The target was a bacterial cupin: MGKFVTMGVDGTEPETYGPDEGSVIAGAPRFRSWTLDEAEGGLSSGLWEATQGKWNFENAHWEYCRILSGVSVVTEEGGAAHLVRAGDSFVLRAGFRGTWEVIETTRKDYVIRT

The starting antibody Fv, with heavy (HC) and light (LC) chains each numbered sequentially, was: VH: QVQLQESGPGLVKPSETLSLTCTVSGFSDDYPNSHWVRQAPGKGLEWLGVIKYDGKTNYNTPFTSRLTISVDTSKNQFSLKLSSVTAADTAVYYCARESSLTMAHWGQGTLVTVSS VL: EIVLTQSPDFQSVTPKEKVTITCRASQSVGLSLHWYQQKPDQSPKLLIKHAELLESGIPSRFSGSGSGTDFTLTINSLEAEDAATYYCQQSNDYPYTFGQGTKLEIK

Here is the predicted structure of the unmutated complex.
């Protein structure tokens, strides 16, 4: 296998799921996730998509995010709200707790280190 | 697109129940929350309450004992009942449908007058 | 409950001027602050959602800014058709609340 890996969804079926039932604040958000590459040291990379809704979440791991499309608001518990849209990138540090609100269906690239 | 229309009596006697229906057409696939808002003549907007996709409600504090919001999904309607009305309940009543927690779609409004 | 206080209550303005309306929340609402326009005998119309997002079909002369407790609606180069009452509204906590309104008239 080659060492160059494209981050496309062609030929990869997504995992379809939703937030934990008790975590939903509004709407009925649905998630799709494509795990596209994995490497040593607990690294994982792929795409994630969520439909309109709002839920509580906690990131147990460090995560880099780049928004590809849509509009969301990510709010840290006890902290600021951040509007994110196509072209924006950010890091959720391990232990981040807060809410994710999808205003328009949001797709992101991610890199996670577990 | 989504269209909302309020209907119901324009005149209600004091101590009786104000009853309105909002008919929704032009559906979205989402699970939108549905709201009632009113505006007394010459006054500002007052949020009354919401019925959510799961059937649960939240009412504005002054109305918790008098207000009932309900939905009839088979008719694409949601309704308002406000009991024990007085002249202070005279207002234009609006129904509104939420998109992403924002009241993006509004009916035309209907004036309800409370008078003997 | 979260109280929204708008300023000014009323403003008489000349066409093509820049107009600024403010909304102050009694506690933080994050970005969950929205702006509506209401013309006489009409329903409210959503202009700005989530503090700064322009609703589809709204002219680009309208813009919003702010977060937390302090928010601003700006009309760059006012047009005669912008004569209306403007309301802010928060959706951070129930009950949802509106500001008292700001009426704009054309000189």
């Amino acid at each position: 296998m080659g060492k160059f890996v494209t981050m496309g969804v062609d030929g990869t079926e997504p995992e379809t799921y939703g937030p934990d039932e008790g975590s939903v604040i509004a709407g009925a958000p649905r998630f799709r996730s494509w795990t596209l590459d994995e490497a040593e040291g607990g690294l994982s990379s792929g795409l994630w998509e969520a439909t309109q809704g709002k839920w509580n979440f906690e990131n147990a791991h460090w995560e880099y995010c780049r928004i590809l499309s849509g509009v969301s608001v990510v709010t840290e518990e006890g902290g600021a709200a951040h509007l994110v849209r196509a072209g924006d990138s950010f890091v959720l540090r391990a232990g981040f707790r807060g809410t994710w609100e999808v205003i328009e269906t949001t797709r992101k690239d991610y890199v996670i280190r577990t | 697109q989504v269209q909302l229309q309020e209907s119901g009596p324009g005149l209600v006697k004091p101590s009786e129940t104000l009853s309105l229906t909002c008919t929704v057409s032009g559906f979205s696939d989402d699970y939108p929350n549905s709201h009632w808002v009113r505006q007394a003549p010459g006054k500002g907007l007052e949020w009354l309450g919401v019925i959510k996709y799961d059937g649960k409600t939240n009412y504005n504090t002054p109305f918790t004992s008098r207000l009932t919001i309900s939905v009839d999904t088979s008719k694409n309607q949601f309704s308002l009942k406000l009991s024990s009305v007085t002249a202070a309940d005279t207002a234009v009543y609006y129904c509104a449908r939420e998109s992403s927690l924002t009241m993006a779609h509004w009916g035309q409004g209907t004036l309800v007058t409370v008078s003997s | 409950e979260i109280v929204l206080t708008q300023s000014p209550d009323f403003q008489s303005v000349t066409p093509k001027e820049k107009v600024t309306i403010t909304c102050r929340a009694s506690q933080s609402v994050g970005l969950s602050l929205h702006w509506y326009q209401q013309k006489p005998d009409q329903s409210p119309k959503l202009l700005i959602k989530h503090a700064e997002l322009l609703e589809s079909g709204i002219p680009s002369r309208f813009s919003g800014s702010g977060s937390g407790t302090d928010f601003t609606l700006t009309i760059n180069s006012l047009e005669a058709e912008d004569a209306a009452t403007y309301y802010c509204q928060q959706s951070n906590d129930y009950p949802y609340t509106f500001g008292q309104g700001t009426k704009l008239e054309i000189k």

All structures and effects on binding described here came from computation, not from experiment.

## Variant 1: HC 30 and 99

HC aspartate 30 and HC serine 99, which both grazed target Gln52, were mutated to threonine. The pair was predicted to impair binding severely, and the starting design was retained. The model could not place the variant reliably, and such slight original contacts did not explain the loss.

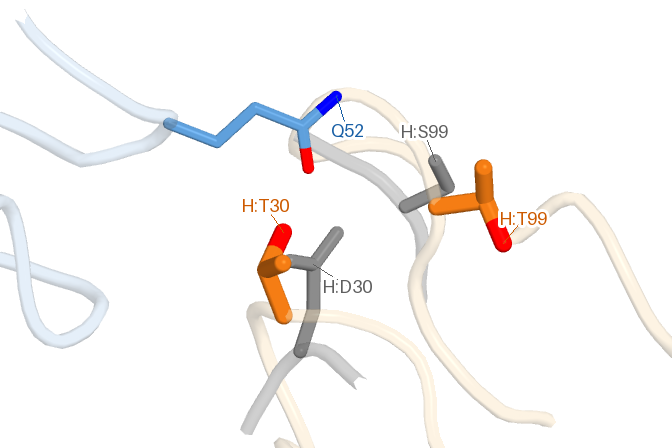
HC aspartate 30 and serine 99 to threonine near target Gln52, with old side chains gray, new ones orange and target residues blue. Here and below, any dashes link polar atoms that lie close in one sampled model; the description keeps to bonds found in a majority of the models.

## Variant 2: LC 50 and 53

The mutations were LC histidine 50 to leucine and LC leucine 53 to tyrosine. Both original residues rested against target Ile103, and the leucine also met Leu83. This variant was a far poorer predicted binder. Its position on the target was uncertain; possibly the altered shapes no longer fitted together around Ile103.

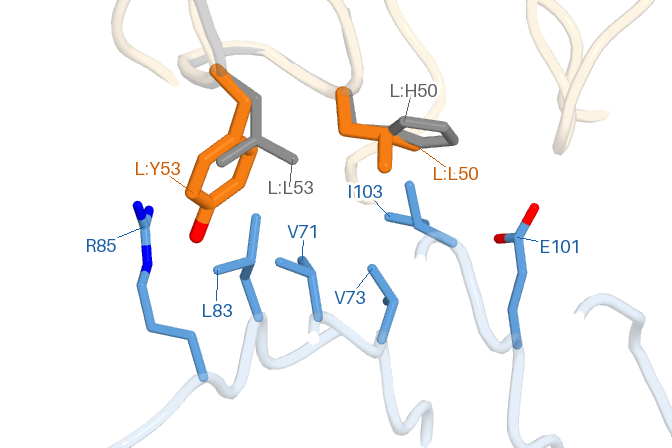
LC histidine 50 to leucine and leucine 53 to tyrosine, overlaid on the earlier pose near target Leu83 and Ile103.

## Variant 3: HC 100 and LC 31

HC serine 100 to isoleucine accompanied LC leucine 31 to phenylalanine. The serine lay against target Ile103, hydrogen-bonding to that residue's backbone and, through its own backbone, to target Gln52. The leucine covered target Val73, Ala81 and Leu83. The combination was predicted to be highly damaging. No dependable complex emerged, so the lost hydroxyl and the added bulk both remained suspects.

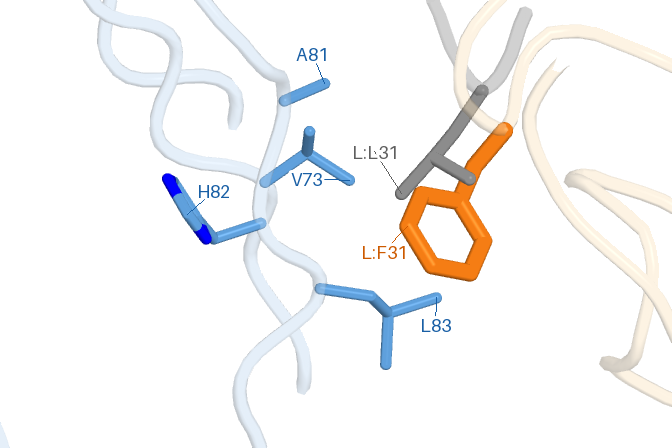
LC leucine 31 to phenylalanine beside target Val73, Ala81, His82 and Leu83.

## Variant 4: HC 31 and LC 30

HC tyrosine 31, which leaned on target Ala28, was changed to methionine, and LC glycine 30, which skimmed target Ala81, to leucine. Predicted binding was essentially unchanged, and neither mutation was kept. HC Met31 found no lasting partner, LC Leu30 brushed target Thr75, Gly79 and Ala81, and LC Leu53 gained contact with target Val71. These small gains may have offset the missing ring.

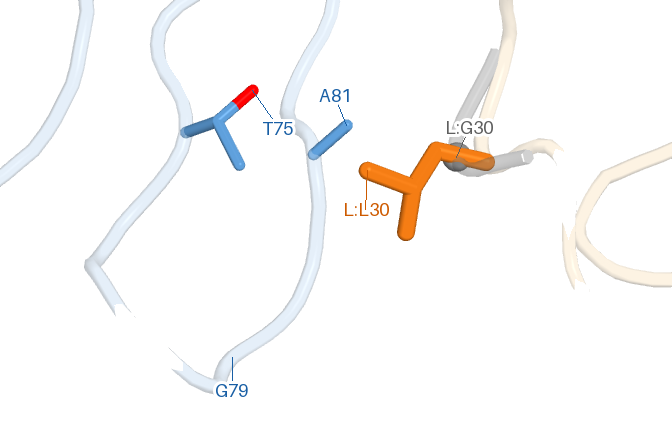
LC glycine 30 to leucine near target Thr75, Gly79 and Ala81.

## Variant 5: HC 31 and LC 52

HC tyrosine 31 to tryptophan was paired with LC glutamate 52 to tyrosine. The original tyrosine touched target Ala28, while the glutamate lay along target Leu83 and formed a salt bridge with Arg85. By the model, this variant was much less likely to bind. Its contacts were unresolved, but a neutral tyrosine could not have preserved the charge pair, a plausible part of the cost.

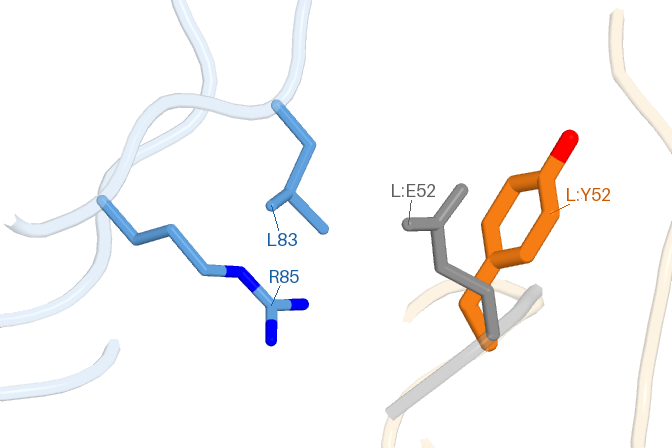
LC glutamate 52 to tyrosine beside target Leu83 and Arg85.

## Variant 6: HC 53 and LC 30

HC tyrosine 53 was mutated to leucine and LC glycine 30 to phenylalanine. The tyrosine sat against target Gly27 and hydrogen-bonded to its backbone; the glycine scarcely reached target Ala81. The variant was about equal by the score and was not adopted. LC Phe30 settled on target Thr75 and Ala81, HC Tyr31 reached target Gly27, and LC Leu53 met target Val71. However, HC Leu53 made no stable contact, and HC Ser100 lost both hydrogen bonds. Added packing apparently balanced the lost polar interactions.

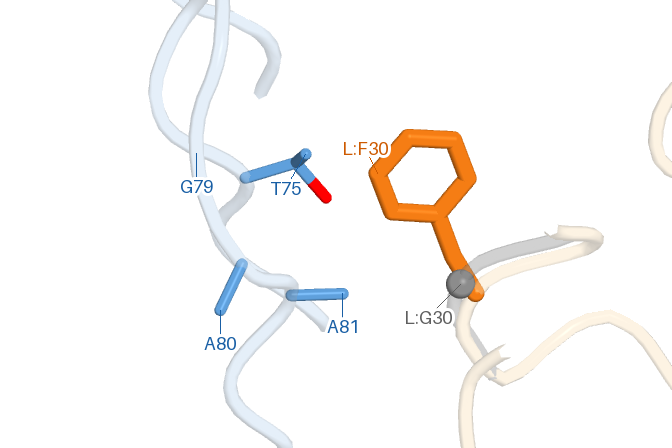
LC glycine 30 to phenylalanine near target Thr75 and Ala81.

## Variant 7: HC 30 and 99

HC aspartate 30 to glutamate and HC serine 99 to methionine lengthened two side chains at the fringe of target Gln52. The result was a poorer predicted binder. No trustworthy arrangement was found, and the earlier contacts offered no clear cause.

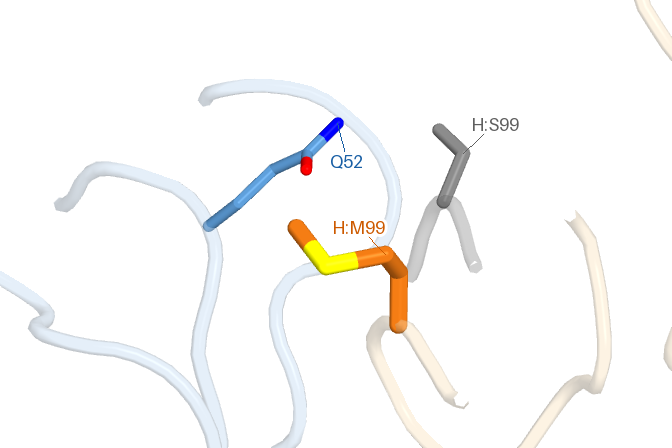
HC serine 99 to methionine near target Gln52.

## Variant 8: HC 30 and LC 50

HC aspartate 30, in marginal contact with target Gln52, was changed to tryptophan, and LC histidine 50, lying against target Ile103, to glycine. Together they were predicted to impair binding greatly. The complex was poorly defined. Glycine may have left Ile103 uncovered, although the bulky tryptophan could also have interfered.

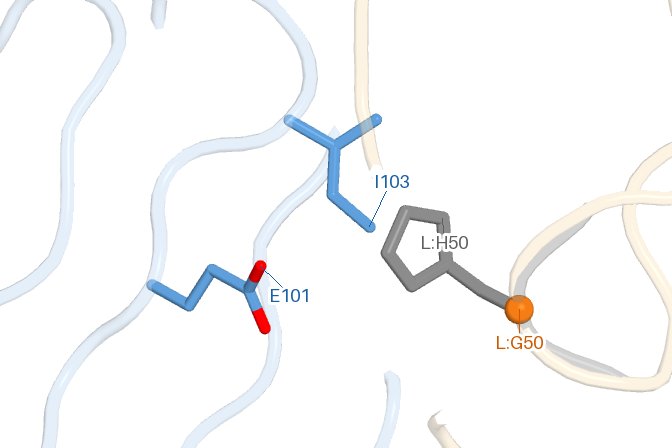
LC histidine 50 to glycine, superimposed on the earlier pose near target Glu101 and Ile103.

## Variant 9: HC 53 and LC 31

HC tyrosine 53 to alanine removed the ring and hydroxyl that engaged target Gly27. LC leucine 31 to isoleucine reshaped the side chain over target Val73, Ala81 and Leu83. The variant was markedly inferior by the score and had no reliable placement. Since losing this tyrosine had been tolerated in variant 6, the cause may have been alanine's small size, isoleucine's branching near the backbone, or the lack of compensating contacts.

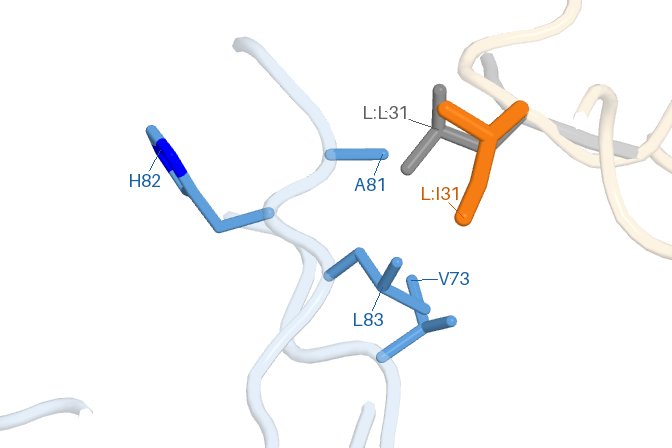
LC leucine 31 to isoleucine beside target Val73, Ala81 and Leu83.

## Variant 10: HC 53 and 100

HC tyrosine 53 to isoleucine and HC serine 100 to leucine replaced residues that hydrogen-bonded to the target, the first at Gly27 and the second at Gln52 and Ile103. This was predicted to be damaging. The new geometry was uncertain, but neither hydrocarbon side chain could hydrogen-bond to the target's backbone, which may have mattered.

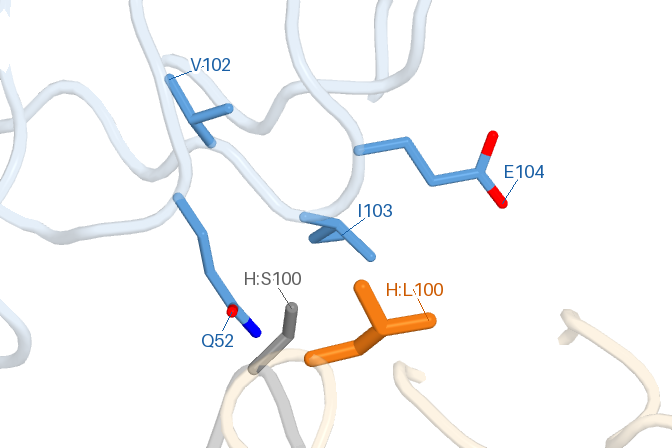
HC serine 100 to leucine near target Gln52 and Ile103.

## Variant 11: HC 99 and 100

HC serine 99, which lightly touched target Gln52, was mutated to methionine, and HC serine 100, the partner of target Gln52 and Ile103, to glutamine. The model rated this variant far less likely to bind and gave it no settled orientation. Two longer neighbors perhaps hindered the loop's close approach.

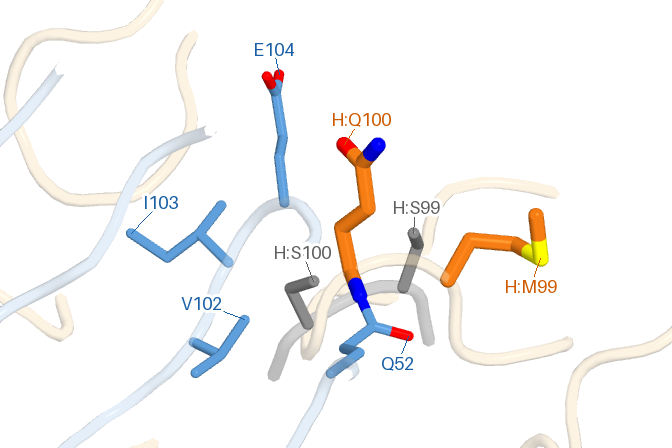
HC serine 99 to methionine and serine 100 to glutamine near target Gln52 and Ile103.

## Variant 12: LC 30 and 53

LC glycine 30 to leucine, at the edge of target Ala81, was combined with LC leucine 53 to histidine, at the contact with target Leu83 and Ile103. A much poorer predicted binder resulted, with no interpretable interface. Because LC Leu30 had been tolerated in variant 4, suspicion fell on the histidine, a polar ring facing two aliphatic side chains.

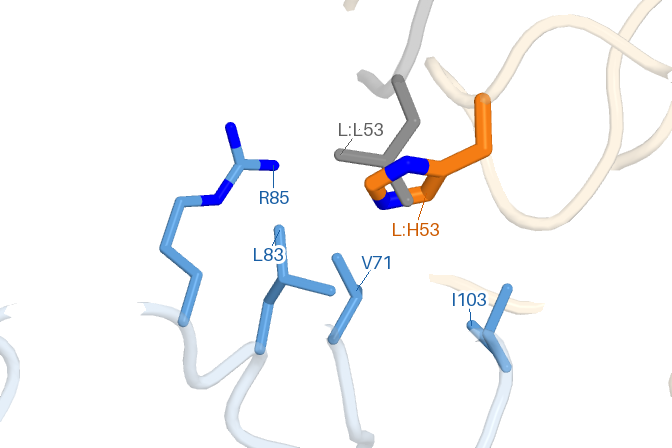
LC leucine 53 to histidine beside target Val71, Leu83 and Ile103.

## Variant 13: HC 31 and LC 53

HC tyrosine 31, adjoining target Ala28, was changed to phenylalanine, and LC leucine 53, spanning target Leu83 and Ile103, to aspartate. The mutations were predicted to be severely damaging. No credible complex was obtained, but the cost of burying a carboxylate against a hydrophobic surface offered a likely explanation.

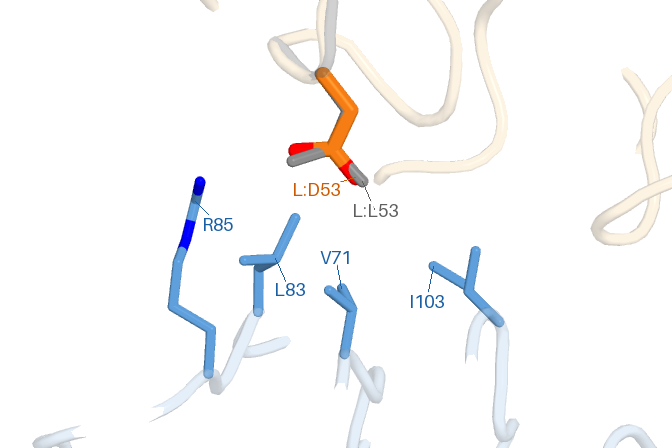
LC leucine 53 to aspartate, overlaid on the earlier pose near target Leu83 and Ile103.

## Variant 14: HC 100 and LC 31

HC serine 100 to lysine came with LC leucine 31 to tyrosine. The serine had engaged target Gln52 and Ile103, and the leucine target Val73, Ala81 and Leu83. The pair was predicted to be tolerated without gain, leaving the starting design as the best design so far. HC Lys100 traded the serine's contacts for packing and a salt bridge with target Glu104, while LC Tyr31 kept the leucine's partners and added target His82. The serine thus seemed replaceable when other interactions compensated.

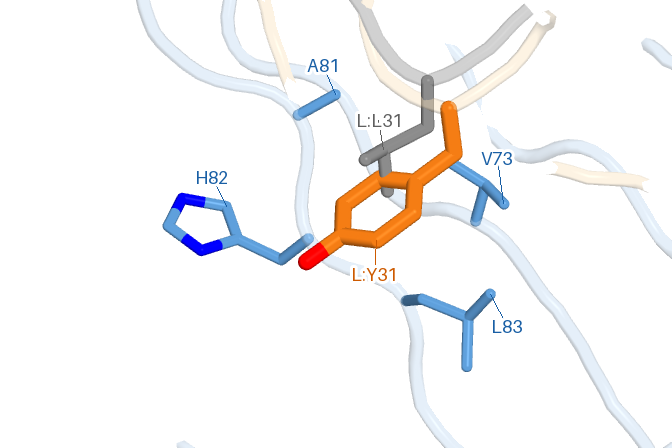
LC leucine 31 to tyrosine beside target Val73, Ala81, His82 and Leu83.

## Variant 15: HC 31 and LC 31

HC tyrosine 31, next to target Ala28, was mutated to arginine, and LC leucine 31, over target Val73, Ala81 and Leu83, to phenylalanine. This was predicted to improve binding, and both mutations were carried forward in the best design so far.

LC Phe31 preserved the leucine's contacts and extended to target His82, whereas HC Arg31 had no persistent partner. HC Ser100 lost its packing and hydrogen bond with target Ile103, and LC Leu53 lost contact with target Leu83. Broader coverage of the target's strands by the flat ring probably helped, although neither mutation was tested alone. The same phenylalanine had appeared in variant 3, suggesting that HC Ile100 was the liability there.

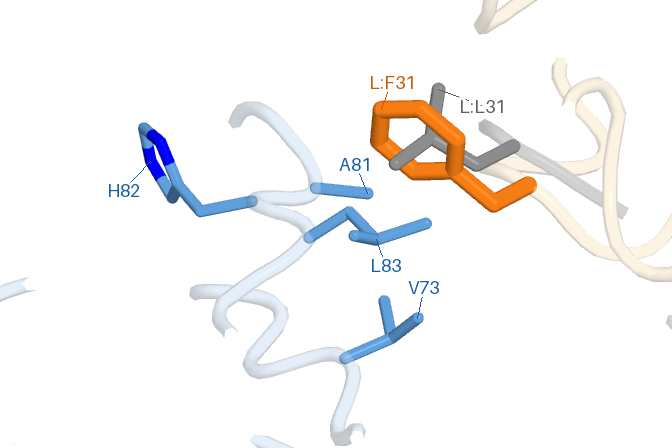
LC leucine 31 to phenylalanine with target Val73, Ala81, His82 and Leu83.

## Variant 16: LC 52 and 53

LC glutamate 52 and LC leucine 53 were each changed to tyrosine. The glutamate had touched target Leu83 and paired with Arg85, and the leucine had rested on target Ile103. By the score, this variant was far inferior to the best design so far, and it could not be positioned with confidence. Each tyrosine had accompanied an earlier loss, consistent with a preference for an acid beside a compact hydrophobic residue.

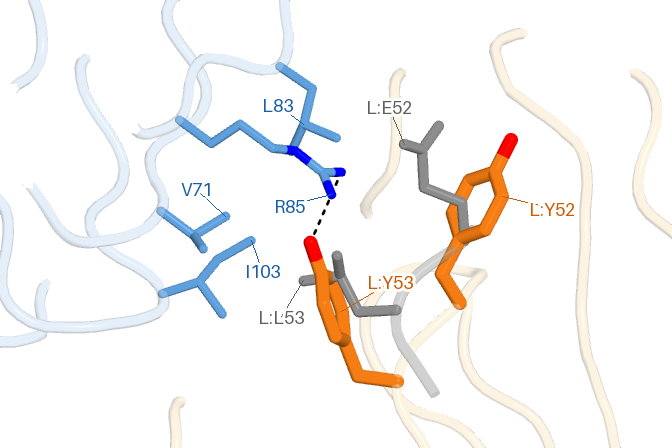
LC glutamate 52 and leucine 53 to tyrosine near target Leu83, Arg85 and Ile103.

## Variant 17: HC 100 and LC 50

The mutations were HC serine 100 to tyrosine and LC histidine 50 to valine. The serine's backbone still hydrogen-bonded to target Gln52, and the histidine abutted target Ile103. The changes were predicted to impair binding sharply and were discarded. With the interface unresolved, crowding by tyrosine and reduced coverage by valine were both possible.

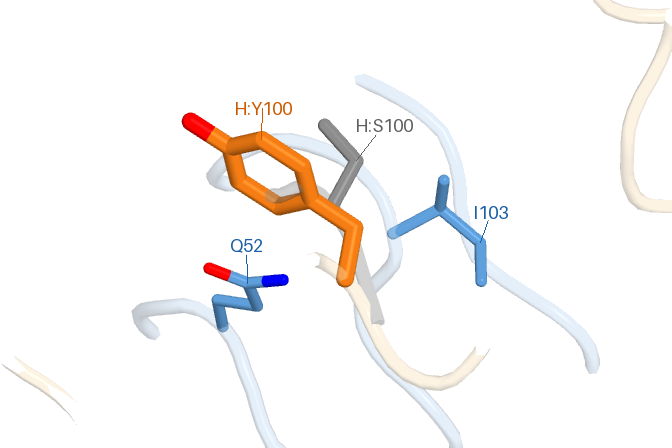
HC serine 100 to tyrosine near target Gln52 and Ile103.

## Variant 18: HC 32 and 33

HC proline 32 to alanine and HC asparagine 33 to aspartate altered two residues without sustained target contact. The combination was predicted to be strongly advantageous and became the best design so far.

HC Ala32 still had no regular partner, but HC Asp33 hydrogen-bonded to the backbone of target Gly27, where HC Tyr53 no longer packed. HC Arg31 now hydrogen-bonded to the backbone of target Ala28 and lay against target Arg30, despite their like charges. Removing proline may have let the binder loop adjust, while the carboxylate supplied a good acceptor for a backbone amide. The two contributions could not be separated.

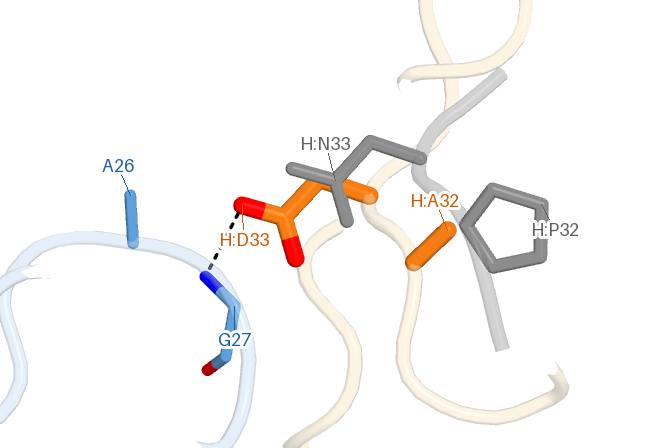
HC proline 32 to alanine and asparagine 33 to aspartate near target Ala26 and Gly27.

## What the predictions favored

The best design overall was variant 18, carrying HC Arg31, Ala32 and Asp33 with LC Phe31. It was a far better predicted binder than the starting design, with a confidently modelled interface.

Its sequence was: VH: QVQLQESGPGLVKPSETLSLTCTVSGFSDDRADSHWVRQAPGKGLEWLGVIKYDGKTNYNTPFTSRLTISVDTSKNQFSLKLSSVTAADTAVYYCARESSLTMAHWGQGTLVTVSS VL: EIVLTQSPDFQSVTPKEKVTITCRASQSVGFSLHWYQQKPDQSPKLLIKHAELLESGIPSRFSGSGSGTDFTLTINSLEAEDAATYYCQQSNDYPYTFGQGTKLEIK

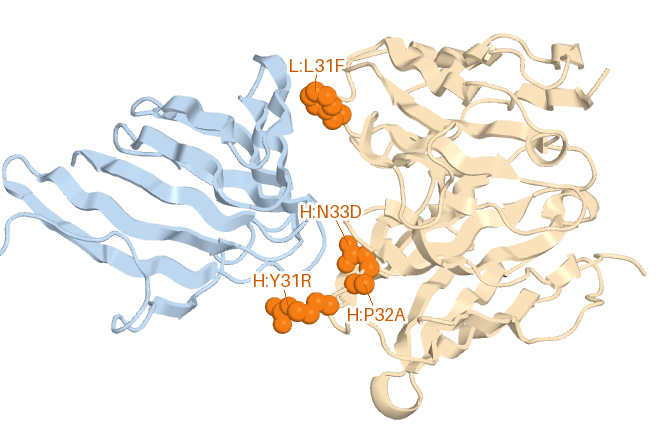
The whole final complex, with the target pale blue, the binder pale orange and side chains differing from the start as orange spheres.

On the target's strands, the predictions favored closely fitted, largely nonpolar coverage by the light chain. An aromatic ring at LC 31 spanned target Val73, Ala81, His82 and Leu83. LC His50 and Leu53 covered target Ile103, and the acidic LC Glu52 lay along target Leu83 while pairing with Arg85. Every variant that altered LC 50, 52 or 53 fared much worse, although each carried two mutations.

From the heavy chain, the predictions favored polar groups able to reach the target's backbone. HC Arg31 and Asp33, with alanine between them, engaged the target loop at Ala28 and Gly27, and HC Tyr53 rested on Ala28. In the final model, the small HC Ser100 hydrogen-bonded to both target Gln52 and Ile103, while HC Leu101, never varied, packed against target Ala26, Gly53 and Glu101.

The predictions disfavored variants with polar or aromatic replacements at LC 53, bulky uncharged residues at HC 100, or larger side chains at HC 30 and 99. Extra hydrophobic bulk at LC 30 was tolerated but brought no net gain in the pairs tried.